# Fitting a nanobody to a Lactococcus NAD(P)H-binding protein

One phenylalanine stands out at this site, projecting from a helix with nanobody side chains gathered around it. It belongs to our target, an NAD(P)H-binding protein from Lactococcus, of which we may be seeing a single domain.

Here is the target: MKIFIVGSTGRVGKSLLKSLSTTDYQIYAGARKVEQVPQYNNVKAVHFDVDWTPEEMAKQLHGIDAIINVSGSGGKSLLKVDLYGAVKLMQAAEKAEVKRFILLSTIFLFNQKNGLVPALMH

And here is the starting nanobody, our first lead: QVQLVESGGGSVQAGGSLRLSCAASGYTDSILFMAWFRQAPGKGDERVAVIETGDGLTNYADSVKGRFTISQDNAKNTVYLQMNSLKPEDTALYYCASLSPVDLYRNALNWGQGTQVTVSS

Predicted structure:
């Protein structure tokens, strides 16, 4: 299973990569500065910029099974939502036919006990 | 699997304090986040506090900022919620949640059973 991480060089992104490093998943860590991505055997750093057009972003997302977006988290505000950036990334995911899109902040915002989970992708 | 067990709930008068505990067991090494939620009678769930287990970064609901503190003890796989200056509006079932990579892929939290907090005026 191929997972693309957006926000890989932030505090949350680095923690997520460390946790994923012990799995059998193939991890693609999107970053503006790929040299800042921690090195793990199952993690490949990929040059990726959330300011690209959705068409440009989609070129890096082809063949990806799921996108996990943790960008805009960390620092002074752990669970910020960049709505404009999230919409652009969802457009890129749709163009690349990525079936799963996970936004970290919505898990904590919309998840309820006993299983109501908002669908961000159709 | 991660199992979560809450404790420390009870009754207290307004202005009082309580400390809730959430003990995690099972495959705890991969937990990315721990959180406290509450459900008041007749209301939906409210996210109260979140902690990132690696770096200790926190997030609080505006309704509890300055009064509640989430903290962790990694040696015991336990997360706490210190609740000060309690108000009747804080009356709720409090429950903890965890997020590991498998839960993130499932787009779902892992939940405890809850502990009741009752604040009387």
């Amino acid at each position: 299973m191929k997972i693309f991480i957006v926000g890989s060089t932030g505090r949350v992104g680095k923690s997520l990569l460390k946790s994923l490093s012990t799995t059998d998943y193939q991890i693609y860590a999107g970053a503006r500065k790929v040299e800042q991505v921690p090195q793990y055997n199952n993690v490949k750093a990929v040059h990726f910029d959330v300011d690209w057009t959705p068409e440009e972003m989609a070129k890096q997302l082809h063949g990806i099974d799921a996108i996990i977006n943790v960008s805009g988290s960390g620092g002074k505000s752990l669970l910020k939502v960049d709505l404009y950036g999230a919409v652009k990334l969802m457009q890129a995911a749709e163009k690349a036919e990525v079936k799963r899109f996970i936004l970290l902040s919505t898990i904590f915002l919309f998840n309820q006990k006993n299983g109501l989970v908002p669908a961000l992708m159709h | 699997q991660v199992q979560l067990v809450e404790s420390g709930g009870g009754s207290v008068q307004a202005g009082g304090s309580l400390r809730l505990s959430c003990a995690a067991s099972g495959y705890t090494d991969s937990i990315l986040f721990m959180a406290w939620f509450r459900q008041a009678p007749g209301k939906g769930d409210e996210r109260v506090a979140v902690i990132e287990t690696g770096d200790g970064l926190t997030n609080y609901a505006d309704s509890v900022k300055g009064r509640f503190t989430i903290s962790q003890d990694n040696a015991k796989n336990t997360v706490y919620l210190q609740m000060n200056s309690l108000k009747p509006e804080d009356t709720a079932l409090y429950y903890c949640a965890s997020l590991s990579p498998v839960d993130l892929y499932r787009n779902a939290l892992n939940w405890g059973q809850g502990t009741q907090v009752t604040v009387s005026s």

Numbering runs sequentially along each chain, without an antibody scheme. That phenylalanine is target F108, and binder F33, F37, V50, L99 and L109 are among its neighbors. Every structure and binding verdict here is a prediction from a modeled interface, with nothing measured.

## 1. L32I + L57Y

We begin with binder L32, in CDR1, resting on target L16 and S19, and L57, in CDR2, against target R11 and G74. Set against the current lead, this variant shows inferior predicted binding. No reliable pose emerges, so we cannot tell which replacement is responsible.

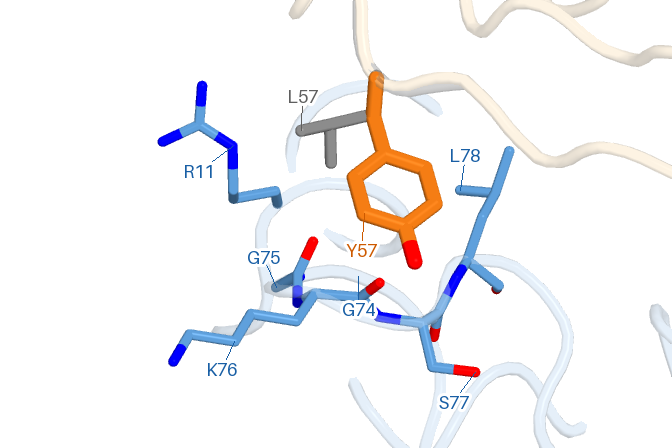
L57Y near target R11, G74 and L78, overlaid on the earlier pose, with the old side chain gray, the new one orange and the target blue. In every panel, a dashed line is a polar contact in that particular model; the text goes by what most predictions agree on, which may be fewer bonds.

## 2. L57Y + P101L + A108E

Tyrosine returns at 57, joined by two CDR3 replacements. Binder P101 lies on target S19 and L20, while A108 grazes target N111. Predicted binding goes down, again without a dependable pose. Both losses share L57Y, which makes its bulky ring a suspect, though it is never tested alone.

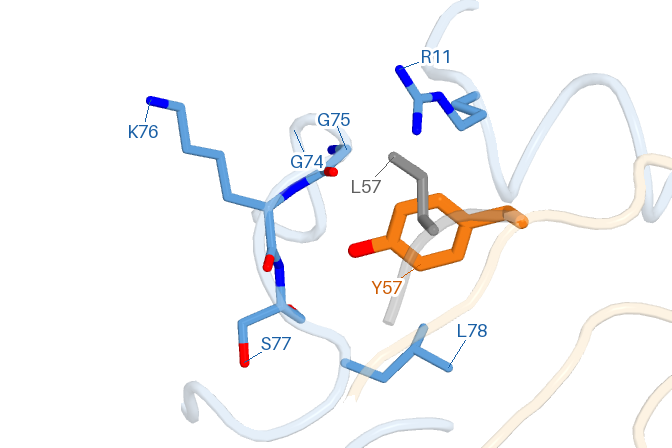
L57Y beside target R11, G74 and L78.

## 3. E52L + P101V + Y105F

Binder E52, in CDR2, only brushes target S15 and L78, and P101 sits on target S19 and L20. Y105, in CDR3, touches target M1, A66 and R100. This variant's predicted affinity rises far above the lead's, and we carry all three replacements forward.

L52 now packs against target V12 and S15, and V101 keeps the proline's partners. F105 retains a backbone hydrogen bond to target R100 and reaches I3, Y25 and I102. Shedding a charge and a hydroxyl plausibly suits these greasy surfaces, although the credit belongs to the set.

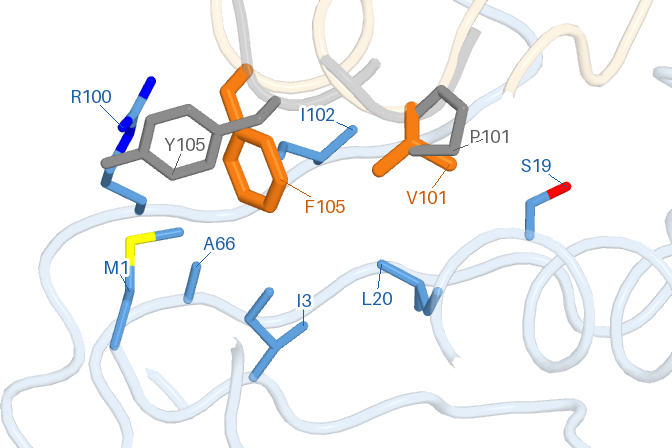
Y105F and P101V among target M1, I3, S19, L20, R100 and I102.

## 4. V101L + N107E

Binder V101 covers target S19 and L20, and N107, in CDR3, makes a backbone hydrogen bond to target N111. With these replacements, the binder is predicted to grip better, and this becomes the current lead.

E107 keeps that bond, packs on target I102 and I107, and forms a salt bridge with target R100. L101 touches the same residues as the valine, while binder L104 gains contact with target I102. The charge pair is an attractive explanation, but leucine may contribute too.

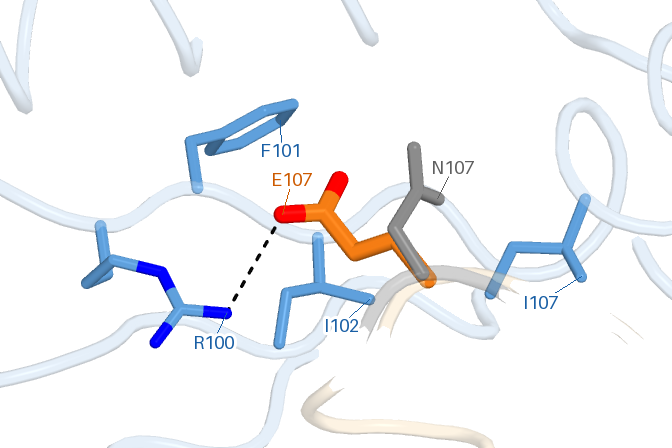
N107E beside target R100, I102 and I107.

## 5. L32F + L101K + F105L

Here we take three hydrophobic contacts: binder L32 on target L16, L101 on target S19 and L20, and F105 among target M1, I3, Y25, I68 and I102. Compared with the lead, modeled binding is far inferior. There is no trustworthy pose, but a charged lysine against target L20 could be costly, as could losing the ring at 105.

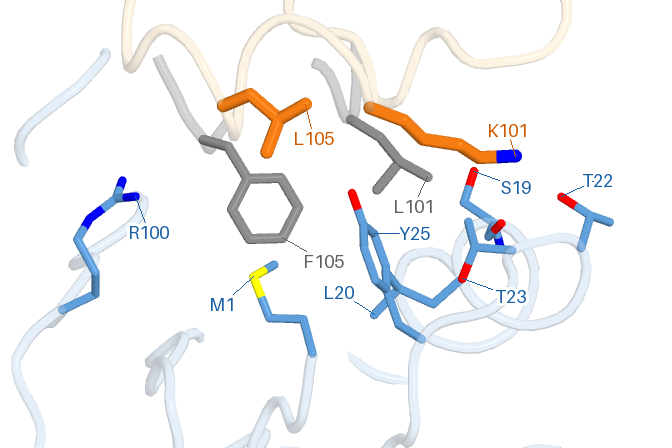
F105L and L101K near target M1, S19, L20 and Y25, overlaid on the earlier pose.

## 6. L57E + E107H + A108Y

Binder L57 now lies against target R11 and L78, E107 pairs with target R100, and A108 skims target I107 and N111. Predicted binding drops sharply, and the model settles on no convincing arrangement. Histidine cannot supply the negative charge that faces the arginine, which may explain part of the loss.

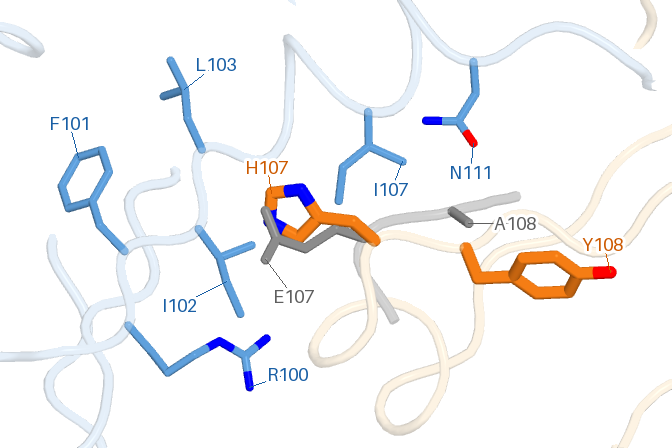
E107H and A108Y near target R100, I102, I107 and N111, overlaid on the earlier pose.

## 7. L101F + F105Y

Binder L101 rests on the target helix at S19 and L20, and F105 occupies the neighboring patch around target I3 and I68. The variant's computed affinity sinks far below the lead's.

The pose shifts. F101 takes over target I3, Y25 and I68, leaving Y105 with M1 and R100, while binder L52 and D55 lose their packing on target R11. My reading is that two rings compete for a patch with room for one.

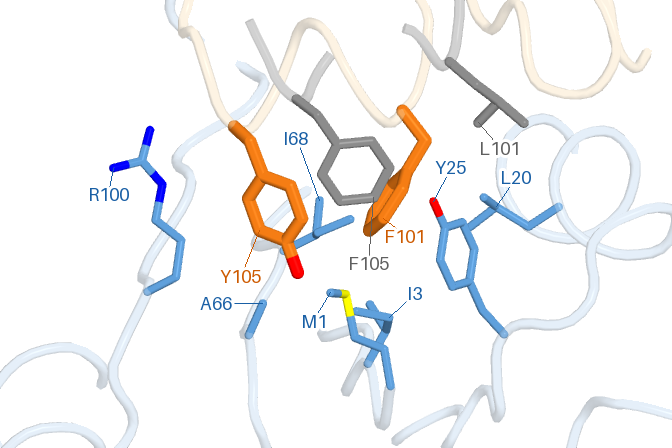
F105Y and L101F among target M1, I3, L20, Y25, I68 and R100.

## 8. S30A + L57T + L109I

Binder S30, in CDR1, hardly meets target S19, and L57 touches target R11 and L78. L109, in CDR3, packs on target I107, F108 and N111, with a backbone hydrogen bond to the last. This binder is expected to grip far worse.

In the shifted pose, I109 trades all those partners for target V117. T57 keeps only target R11, and binder F33 leaves target V12, L78 and L79. Isoleucine branches closer to the backbone than leucine, so shape may matter even at equal size.

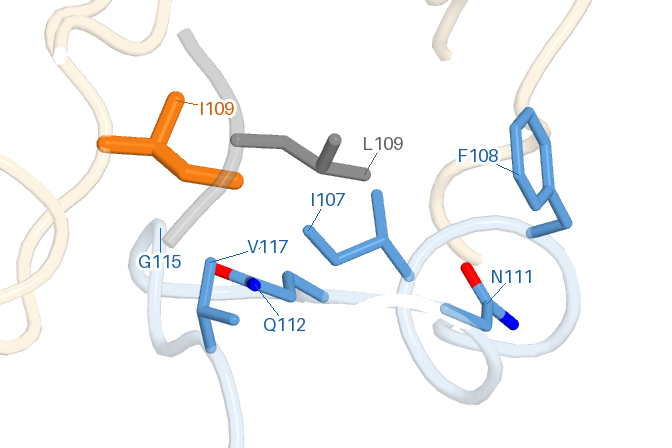
L109I with target I107, F108, N111 and V117.

## 9. L32I + V50R + F105L

Binder V50, in CDR2, nestles against target L78, L79 and F108. L32 touches target L16, and F105 fills its hydrophobic patch. Against the lead, predicted binding proves far inferior.

I32 keeps its contact. R50 hydrogen-bonds to the backbone of target S73 but gives up both leucines, which binder F33 also loses. L105 no longer reaches target I3, I68 or I102. One new polar bond seems poor payment for so much packing.

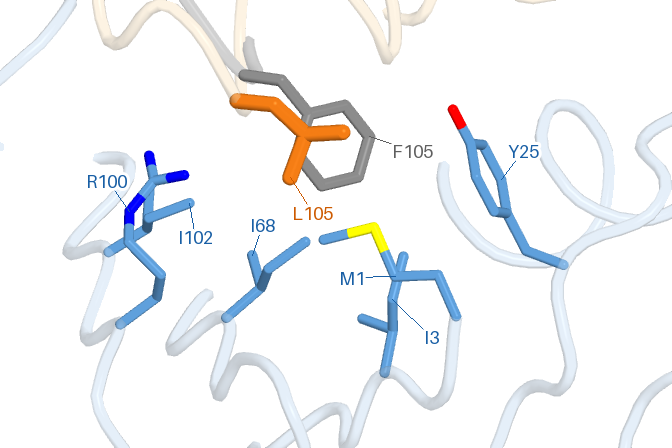
F105L among target M1, I3, Y25, I68 and I102.

## 10. L99V + E107V

Binder L99, in CDR3, leans on target F108, and E107 holds the salt bridge to target R100. Modeled binding falls steeply, with no credible pose. Valine offers less reach at 99 and no charge at 107, and either could matter.

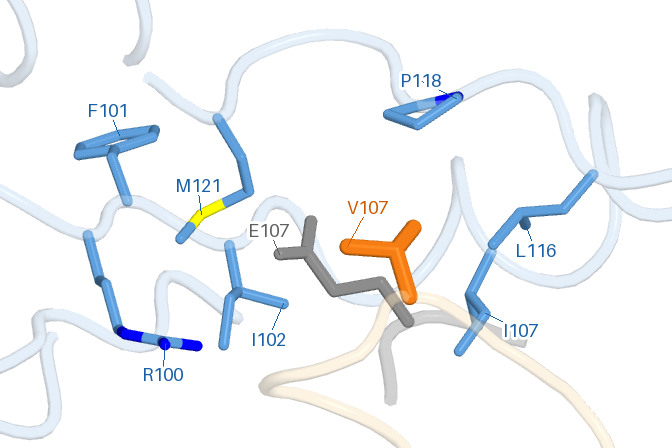
E107V near target R100, I102 and I107.

## 11. D55V + A108E

Now consider the other salt bridge, from binder D55 in CDR2 to target R11, along with the lightly touching A108. Predicted affinity ends up far below the lead's, and the pose is uncertain. Valine cannot pair with arginine, but A108E also appeared in an earlier loss, so the blame stays open.

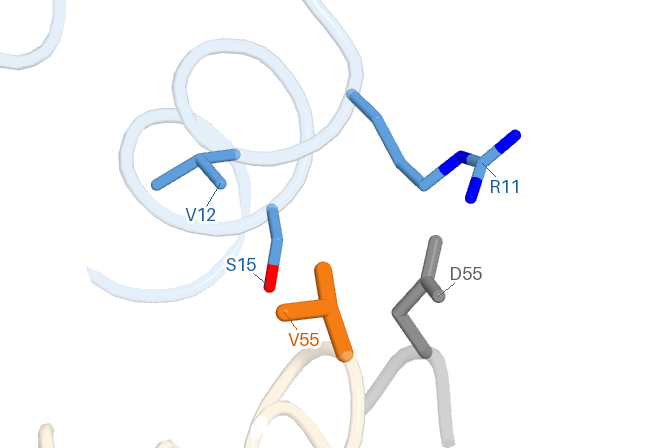
D55V beside target R11, V12 and S15.

## 12. F33P + D55E + L99V

Binder F33, in CDR1, spans target V12, L78, L79, L104 and F108. D55 pairs with target R11, and L99 adjoins target F108. The predicted grip is far weaker, without a reliable pose. Since D55E preserves the charge, I suspect the missing ring, proline's backbone constraint or the shorter side chain at 99.

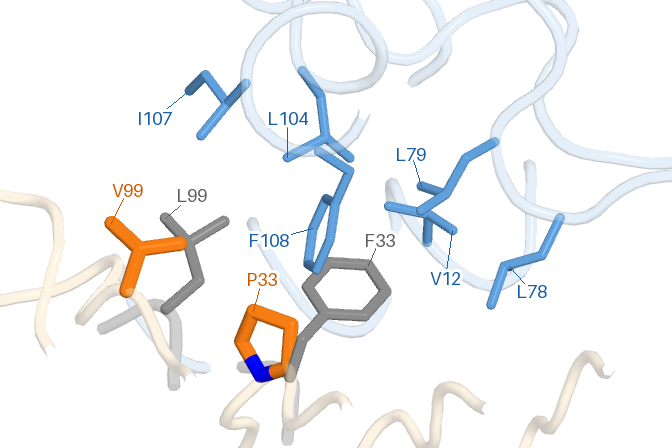
F33P and L99V near target V12, L78, L79 and F108, overlaid on the earlier pose.

## 13. L32E + L101M

These two binder leucines share a target helix, L32 at L16 and L101 at S19 and L20. Beside the lead, the variant's computed binding is far inferior.

Yet E32 gains hydrogen bonds to target S15 and S19, and M101 adds target L16. Elsewhere, binder F33 loses target L79, and D55 loses packing on target R11. The contacts don't readily explain so large a drop, though stripping water from a glutamate beside a leucine may be expensive.

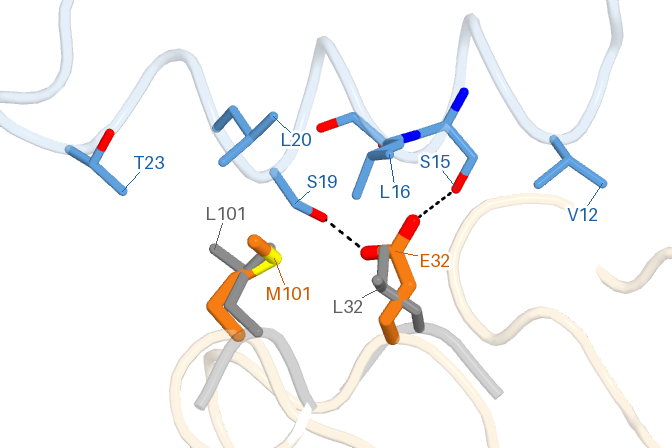
L101M and L32E along target S15, L16, S19 and L20.

## 14. G54S + N59D + L99H

In CDR2, binder G54 grazes target S15 and N59 rests on target L78, while L99 in CDR3 meets target F108. Predicted binding goes down heavily, and no pose is convincing. Placing a charge and a polar ring beside hydrophobic residues is a possible cause.

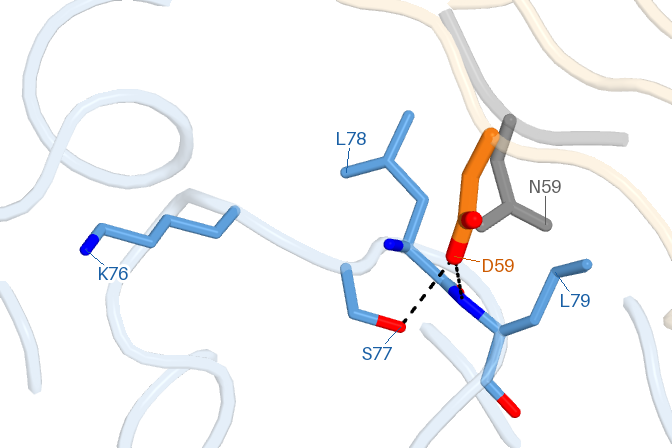
N59D near target S77, L78 and L79.

## 15. L57W + L104A

Binder L57 contacts target R11 and L78, and binder L104, in CDR3, packs on target I68 and I102. Expected affinity falls far short of the lead's.

The pose moves: A104 scarcely reaches target I102, W57 keeps only target R11, and binder V50 loses target L79 and F108. Alanine probably leaves a gap, while tryptophan may be too bulky.

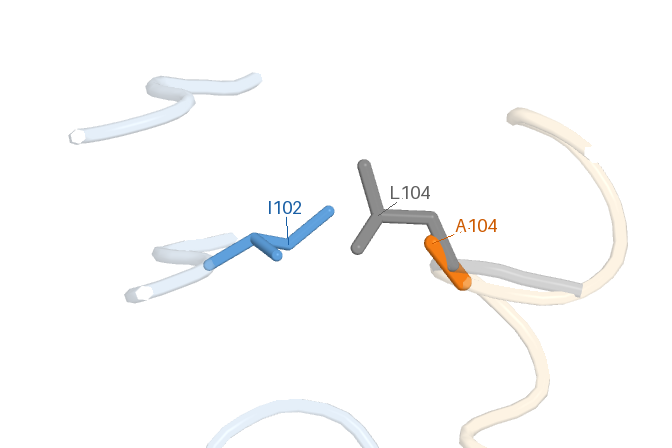
L104A beside target I102, with the old binder laid onto the new pose.

## What this target wants

The best design is variant 4, carrying E52L + P101L + Y105F + N107E, with a confident model and far better predicted binding than the start.

Its sequence is: QVQLVESGGGSVQAGGSLRLSCAASGYTDSILFMAWFRQAPGKGDERVAVILTGDGLTNYADSVKGRFTISQDNAKNTVYLQMNSLKPEDTALYYCASLSLVDLFREALNWGQGTQVTVSS

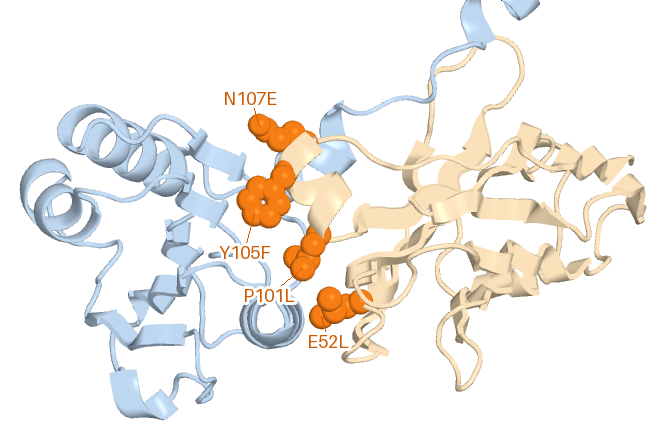
The final complex, target pale blue and binder pale orange, with side chains that differ from the start as orange spheres.

Because replacements always come in groups, our preferences for single positions are inferences. The predictions favor a hydrophobic center, with binder F33, V50, L99 and L109 around target F108, supported by framework F37. They favor leucines at binder 32, 52, 57 and 101, and L104 with a single ring, F105, on the target's strands at I3, I68 and I102.

They also favor acidic side chains facing the two target arginines, binder D55 for R11 and E107 for R100, with backbone hydrogen bonds to target R100, N111 and K113 retained. What they discourage is putting charges into the hydrophobic contacts, shortening the side chains that fill them, or adding bulky rings at binder 57 and 101.